# Fitting a helical minibinder to a nuclear transport factor 2 family protein

The site on this Actinomycetota nuclear transport factor 2 family protein posed a mixed chemical problem. Small alanines, prolines and threonines lay among arginines and acidic residues, so an 83-residue, three-helix binder had to cover modest nonpolar patches while accommodating nearby charges. All structures and binding effects described here were computed, not measured.

Target sequence: MDPAAHAARAPKGCDEAGRRVVRDAFEAWRTGAGSVTDVFAPGVVWRIEGRSAVSKVYRGKQQFMKEVYEPFGARFDRSPTPFRPTRIHRIFCDTDTMIVYWAGRGVANDNKPYSNSYVWIMKVRGGKVVEGVAFYDTASFDDLWRRVKPSPTQADKPRQALRDAHRRY

Starting binder: SKEEEVKALRKAAREAYKAGDKEASYELYKEALKLEKEIIKEQLAAAKAGGDEEEVEKLENQLELVDEWLDINEEALEALEKQ

Predicted starting complex, target first:
Amino acid sequence: MDPAAHAARAPKGCDEAGRRVVRDAFEAWRTGAGSVTDVFAPGVVWRIEGRSAVSKVYRGKQQFMKEVYEPFGARFDRSPTPFRPTRIHRIFCDTDTMIVYWAGRGVANDNKPYSNSYVWIMKVRGGKVVEGVAFYDTASFDDLWRRVKPSPTQADKPRQALRDAHRRY
Amino acid sequence: SKEEEVKALRKAAREAYKAGDKEASYELYKEALKLEKEIIKEQLAAAKAGGDEEEVEKLENQLELVDEWLDINEEALEALEKQ
Repeated sequence: MDPAAHAARAPKGCDEAGRRVVRDAFEAWRTGAGSVTDVFAPGVVWRIEGRSAVSKVYRGKQQFMKEVYEPFGARFDRSPTPFRPTRIHRIFCDTDTMIVYWAGRGVANDNKPYSNSYVWIMKVRGGKVVEGVAFYDTASFDDLWRRVKPSPTQADKPRQALRDAHRRY
Repeated sequence: SKEEEVKALRKAAREAYKAGDKEASYELYKEALKLEKEIIKEQLAAAKAGGDEEEVEKLENQLELVDEWLDINEEALEALEKQ
């Protein structure tokens, strides 16, 4: 099978500015320059499909960040090789909807790898992601979620700052 | 130290990206990754010499991923040249 035939056909009517927003956000995340959530609208509605520990609908960027993105990142925050996308297989675009098929890897705080494959379906309006649906391997995610607890660094940040401040005084 | 230099390069790369200079950003991340690879290789040699099999496995996993990230940054630089 010709890989180019798989990849070549963007739907007519693609909002190319929206595609660029998503591509640039993933590129920044993949290269270590930024976070994909920088392009999430404050009111984003994000659905994680399947039956994983975090599978539900999140209403608002703040809820998604507090309940998913930050706890996920806290499982890698002592690793020199945290989780990032490693392959952006394809970005499909139909009008204001982008579908990203991608894979990511990282070495978690328990020194074991986490790898997963994802399909994210995102609607982009005004340069921001306003709606999204995530598909991934829920078994791999739940294995990570159970075997690695969030780093105390996120939960202990006030205690560390307090200790450092005390030493200075 | 090499660790402090890696952190400085990563910071500079992030600042270059925010300023819109993607090429500088990706080059700085590439430099940071090369230095990180050197650090990991030194640690791996020491872990092997000490017979610390758990540390060896950890460092081998990290080294593999650093190599993959170097490829990512090379791809990103190549993509910029095509623009």

Each design was built on the best so far, called the parent sequence. Mutated residues always belong to the binder.

## 1. Glu36 to Tyr, Leu65 to Ile

Glu36 in helix 2 grazed target Pro80, while Leu65 in helix 3 lay against target Thr81, Arg105 and Gly106. Prediction placed the pair level with the parent sequence, which was retained. Tyr36 rested more fully on Pro80 and Ile65 kept leucine's partners, without net benefit.

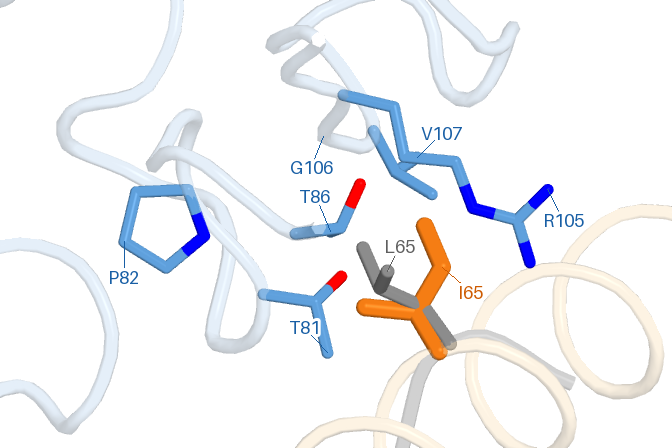
Leu65 to Ile, with the old side chain gray, the new one orange and target residues, including Thr81, Arg105 and Gly106, blue. Throughout, dashed lines are the polar contacts of just the one model drawn; the text follows the consensus of the predictions, so the two can differ.

## 2. Arg14 to Pro, Glu36 to Asp, Leu65 to His, Glu68 to Gln

Arg14 in helix 1 brushed target Gly32 through Gly34, and Glu36 brushed Pro80. Leu65 and Glu68 both met target Arg105, the latter through a salt bridge. My read of the prediction was a probable loss in affinity. No reliable pose emerged; a helix-breaking proline and the lost charge pair were plausible causes.

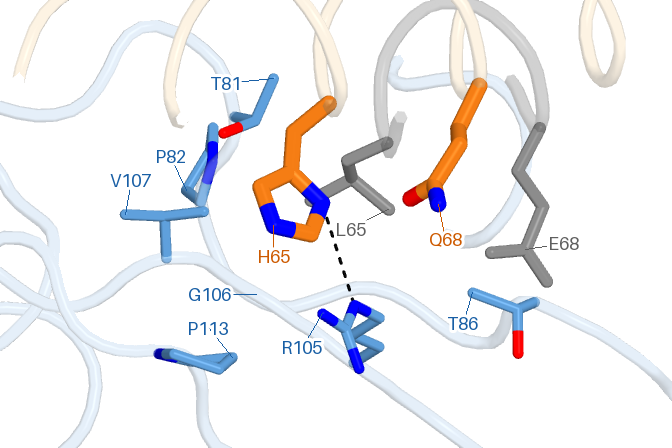
Leu65 to His and Glu68 to Gln beside target Thr81, Thr86 and Arg105.

## 3. Tyr26 to Asn, Glu64 to Trp, Leu65 to His, Glu68 to His

Tyr26 in helix 2 covered target Thr31, while both glutamates paired with target Arg105 on either side of Leu65. This form was predicted to grip less tightly. Its placement was uncertain, though removing both acidic partners of Arg105 may have contributed.

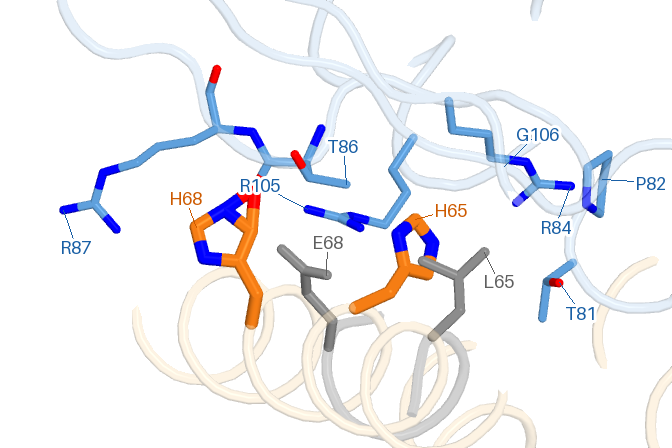
Leu65 to His and Glu68 to His near target Thr81, Thr86 and Arg105.

## 4. Lys58 to Tyr, Val66 to Ile

In helix 3, Lys58 leaned on target Asn111 and Val66 just reached target Thr81. Together the mutations seemed favorable to modelled binding, and both entered the parent sequence. Tyr58 stayed on Asn111, Ile66 settled against Thr81, and binder Ile40 met target Pro80. Fuller packing along these loops probably helped, but neither mutation was tested alone.

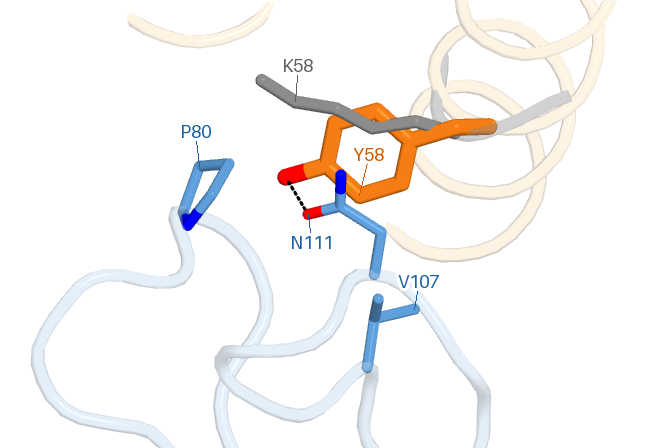
Lys58 to Tyr with target Pro80, Val107 and Asn111.

## 5. Arg14 to Ile

Arg14 only skimmed target Ala33, Gly34 and Ser35. Following this mutation, the binder was predicted to bind far more weakly and could not be placed reliably. Such light contacts did not explain the size of the loss.

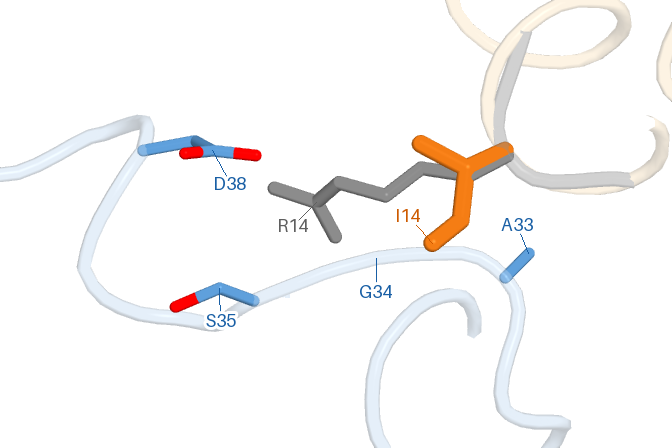
Arg14 to Ile, laid onto the earlier pose, near target Ala33, Gly34, Ser35 and Asp38.

## 6. Arg14 to Asp, Gln62 to Glu, Leu65 to Ile, Glu68 to Ala

Arg14 bordered target Ala33, Gln62 contacted target Pro80, Thr81 and Val107, and Leu65 and Glu68 engaged target Arg105. The calculation put this design far below the parent sequence. With no dependable pose, I suspected the charge changes more than Ile65, which design 1 had tolerated.

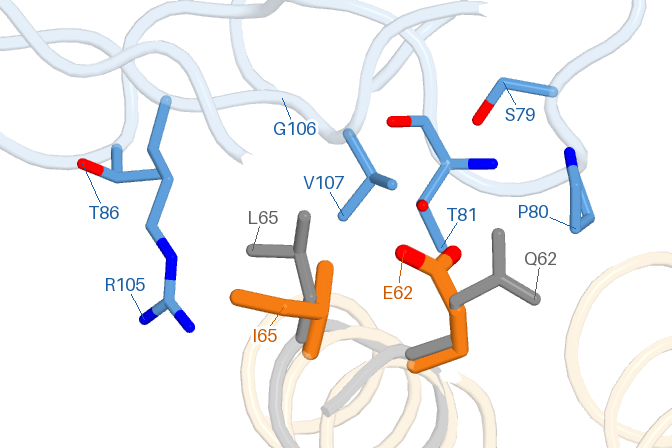
Leu65 to Ile and Gln62 to Glu, laid onto the earlier pose, near target Pro80, Thr81 and Arg105.

## 7. Leu28 to Ala

Leu28 in helix 2 made no lasting target contact. I read the prediction as a probable large gain in affinity, and the mutation was carried forward.

The new alanine also stayed off the target, but the binder shifted. Its Arg14 settled on target Ala33, Tyr29 hydrogen-bonded to the target Arg30 backbone, and Ile72 reached target Arg87. Binder Tyr29, Ile40 and Ile72 left target Gly32, Pro80 and Thr31, respectively. A smaller side chain may have let the helices seat differently.

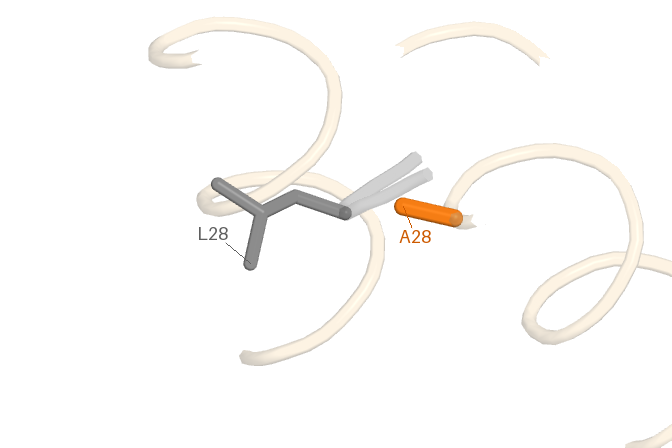
Leu28 to Ala, with no target residue near enough to draw.

## 8. Arg14 to Ala, Asn61 to Gly, Glu68 to Val, Asn73 to Ala

Arg14 rested on target Ala33, Asn61 grazed Pro113, Glu68 paired with Arg105, and Asn73 hydrogen-bonded to Arg30. This form gripped far less tightly in the model. The Arg105 and Arg30 links vanished, and a shifted pose also separated binder Lys22 from target Asp24. New contacts, including Ala14 against target Tyr169, apparently could not replace those polar anchors.

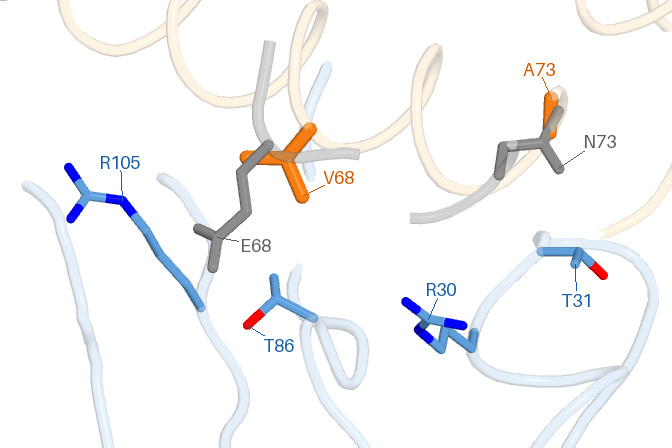
Glu68 to Val and Asn73 to Ala with target Arg30, Thr31, Thr86 and Arg105.

## 9. Tyr17 to Trp, Glu36 to Gln, Glu54 to Lys, Trp69 to Arg

Tyr17 in helix 1 covered target Ala28 and Ala33 and hydrogen-bonded to the Asp24 backbone. Glu36 skimmed target Pro80, Glu54 had no steady partner, and Trp69 in helix 3 lay on target Thr81 and Arg84. The combination appeared favorable to predicted binding and became the parent sequence.

Trp17 spread across target Asp24, Glu27, Ala28 and Ala33, while Gln36 and Lys54 added no contacts. Arg69 hydrogen-bonded to the backbones of target Pro82 and Arg105, perhaps offsetting repulsion from nearby Arg84. The broader ring and these bonds were both plausible contributors, but their effects could not be separated.

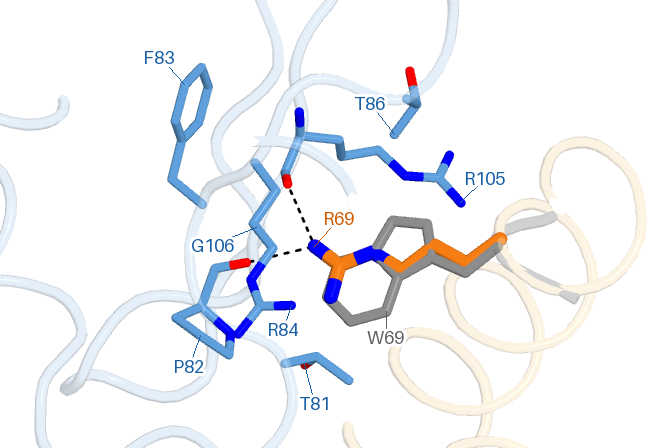
Trp69 to Arg among target Pro82, Arg84 and Arg105.

## 10. Tyr29 to Leu

Tyr29 in helix 2 lay on target Thr31 and bonded to the Arg30 backbone. After the mutation, computed binding was weaker. Leu29 contacted target Thr31, Gly32 and Ala33, but the backbone bond disappeared, as did binder Asn73's bond to Arg30. Leucine may also have fitted this surface less well than a flat ring.

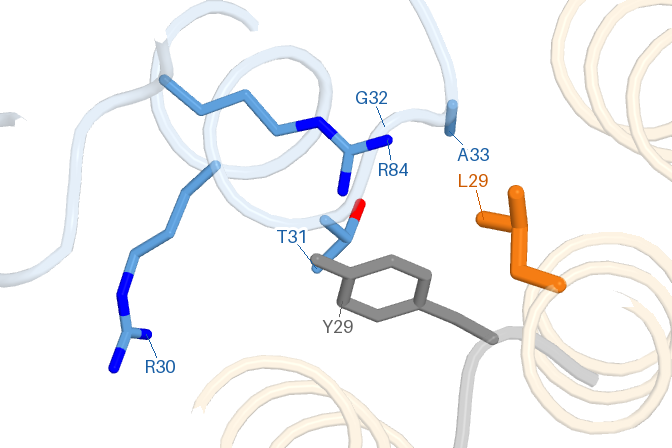
Tyr29 to Leu beside target Arg30 through Ala33.

## 11. Ser25 to Phe, Gln62 to Lys

Ser25 in helix 2 scarcely reached target Ala33, and Gln62 sat against target Pro80. Modelling placed the pair far below the parent sequence. Phe25 covered target Thr31 and Ala33, and Lys62 added Thr81 and Val107, but binder Tyr26 left Thr31 and Asn73 lost its Arg30 bond. Crowding by phenylalanine or extra positive charge near an arginine-rich surface could have been responsible.

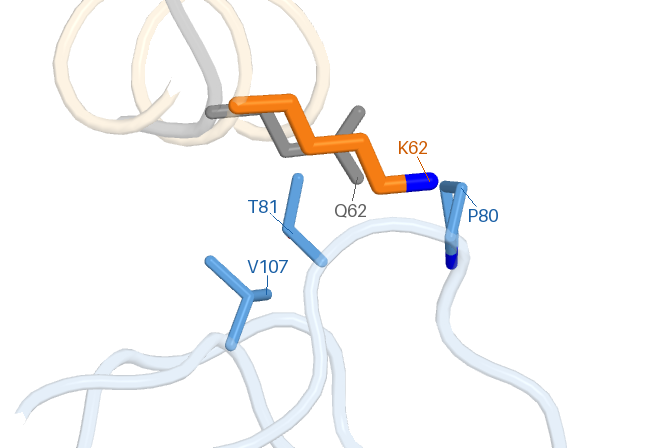
Gln62 to Lys with target Pro80, Thr81 and Val107.

## 12. Tyr26 to His, Gln36 to Ile, Tyr58 to Glu, Glu75 to Trp

Tyr26 hydrogen-bonded to target Glu27, Gln36 brushed Pro80, Tyr58 rested on Asn111, and Glu75 formed a salt bridge with Arg87. My reading was a probable large drop in modelled affinity. The binder adopted a different pose, with Trp75 on target Thr86 and Arg87 and Glu58 disengaged. Losing several dispersed anchors likely undermined the earlier arrangement.

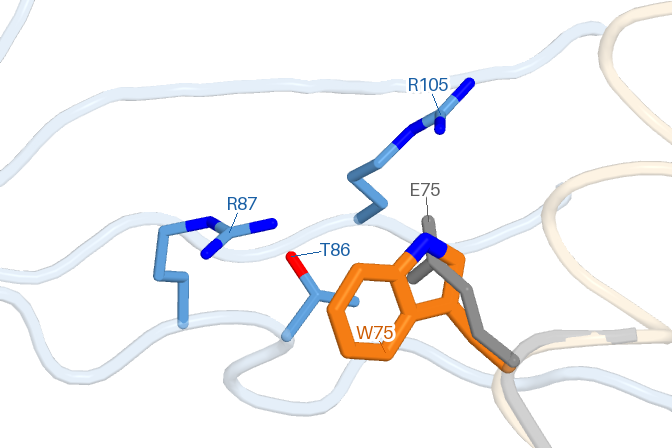
Glu75 to Trp, with the old binder laid onto the new pose, near target Thr86, Arg87 and Arg105.

## 13. Glu4 to Ala

Glu4, early in helix 1, had no persistent target partner. The alanine form was expected to grip just as tightly and was not adopted. Ala4 likewise stayed clear of the interface, consistent with the unchanged result.

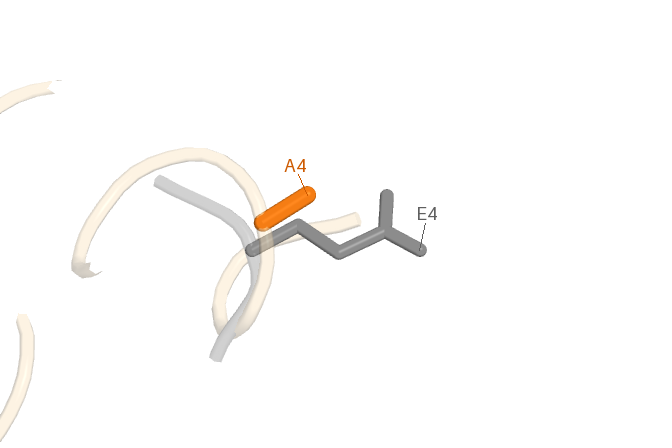
Glu4 to Ala, too far from the target for any of its residues to appear.

## 14. Tyr29 to Phe

This mutation removed the hydroxyl from the tyrosine that contacted target Arg30 and Thr31. It seemed inconsequential for predicted binding, and Tyr29 stayed. Phe29 touched the same residues as Leu29 had, and the same hydrogen bonds were lost. The comparison suggested that the aromatic ring mattered more than those bonds.

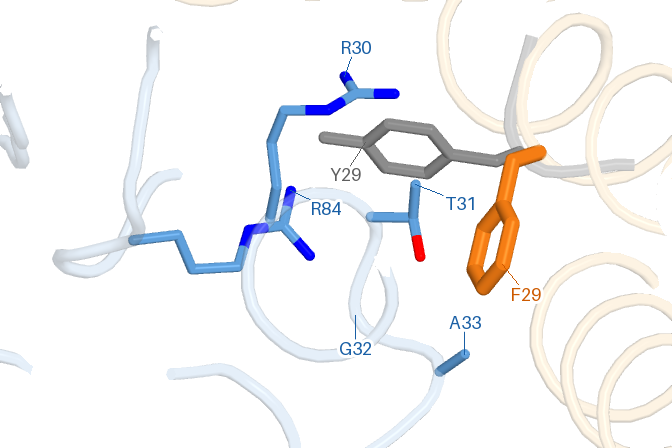
Tyr29 to Phe beside target Arg30 through Ala33.

## 15. Tyr29 to Met, Tyr58 to Lys, Arg69 to Tyr, Asn73 to Leu

Tyr29 and Asn73 bonded to target Arg30, Tyr58 met Asn111, and Arg69 bridged the Pro82 and Arg105 backbones. Following these mutations, predicted binding was much weaker. Tyr69 kept the Pro82 bond but not the Arg105 bond, Met29 moved onto target Gly32, and binder Glu75 parted from target Arg87. These losses probably compounded that of the ring at position 29.

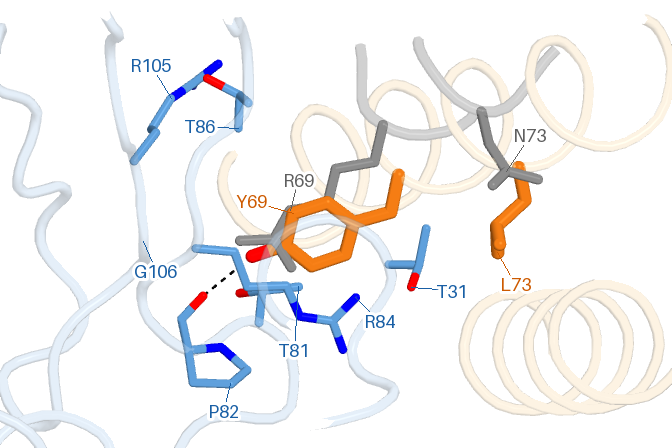
Arg69 to Tyr and Asn73 to Leu near target Thr31, Pro82 and Arg84.

## 16. Arg10 to Ile, Trp17 to Tyr, Tyr29 to Thr, Arg69 to Gln

Arg10 grazed target Pro80, Trp17 and Tyr29 covered the target's Asp24 to Ala33 stretch, and Arg69 held the target backbone. Computation ranked this design far beneath the parent sequence. The pose shifted, Tyr17 and Thr29 covered less, and Gln69 bonded to target Arg84 instead. New salt bridges to target Glu27 and Arg78 apparently did not repay the lost packing and backbone bonds.

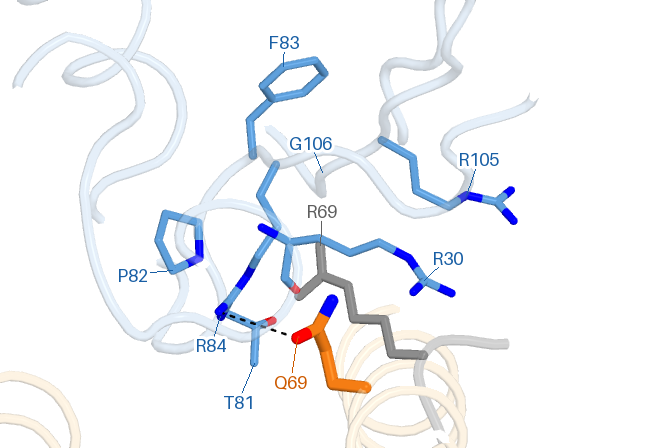
Arg69 to Gln among target Pro82, Arg84 and Arg105.

## 17. Arg10 to Lys, Arg14 to Asn, Gln62 to Met, Asn73 to Glu

Arg10 and Gln62 bordered target Pro80, Arg14 lay on Ala33, and Asn73 bonded to Arg30. I took the prediction to mean a probable steep loss in affinity. Glu73 gained a salt bridge with Arg30 and Met62 added target Thr81, while binder Arg69 lost its bond to the Arg105 backbone. These contacts did not fully explain the decline.

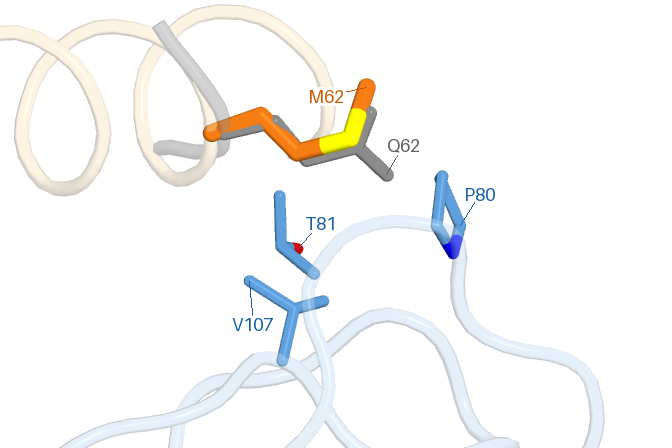
Gln62 to Met with target Pro80, Thr81 and Val107.

## The resulting binder

Design 9 was the best overall, with a confidently modelled interface and far better predicted binding than the start. It carried Tyr17 to Trp, Leu28 to Ala, Glu36 to Gln, Glu54 to Lys, Lys58 to Tyr, Val66 to Ile and Trp69 to Arg.

Final binder: SKEEEVKALRKAAREAWKAGDKEASYEAYKEALKLQKEIIKEQLAAAKAGGDEKEVEYLENQLELIDERLDINEEALEALEKQ

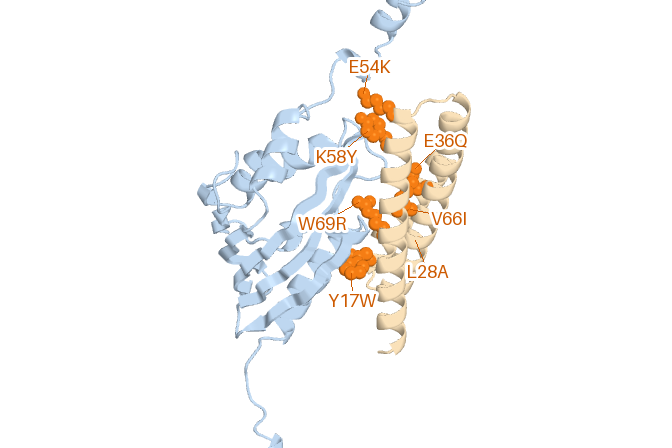
The final complex, with the target pale blue, the binder pale orange and side chains that differ from the start as orange spheres.

In binder helices 1 and 2, the predictions favored aromatic side chains at 17, 26 and 29 over the target's Asp24 to Ala33 stretch, with Lys22 opposite Asp24. Single mutations gave the firmest evidence: alanine over leucine at 28, arginine over isoleucine at 14, and tyrosine or phenylalanine over leucine at 29.

In helix 3, the favored arrangement set Tyr58 on target Asn111, Gln62 on Pro80, and aliphatic residues at 65 and 66 on Thr81. Binder Arg69 donated hydrogen bonds to the target backbone, Ile72 covered target Arg30, Thr86 and Arg87, and glutamates at 68 and 75 paired with Arg105 and Arg87. These preferences rested on contacts and combined mutations only.

The predictions argued against replacing binder Arg14, removing the ring at 29, stripping the acids that faced target arginines, or combining bulk at 25 with positive charge at 62.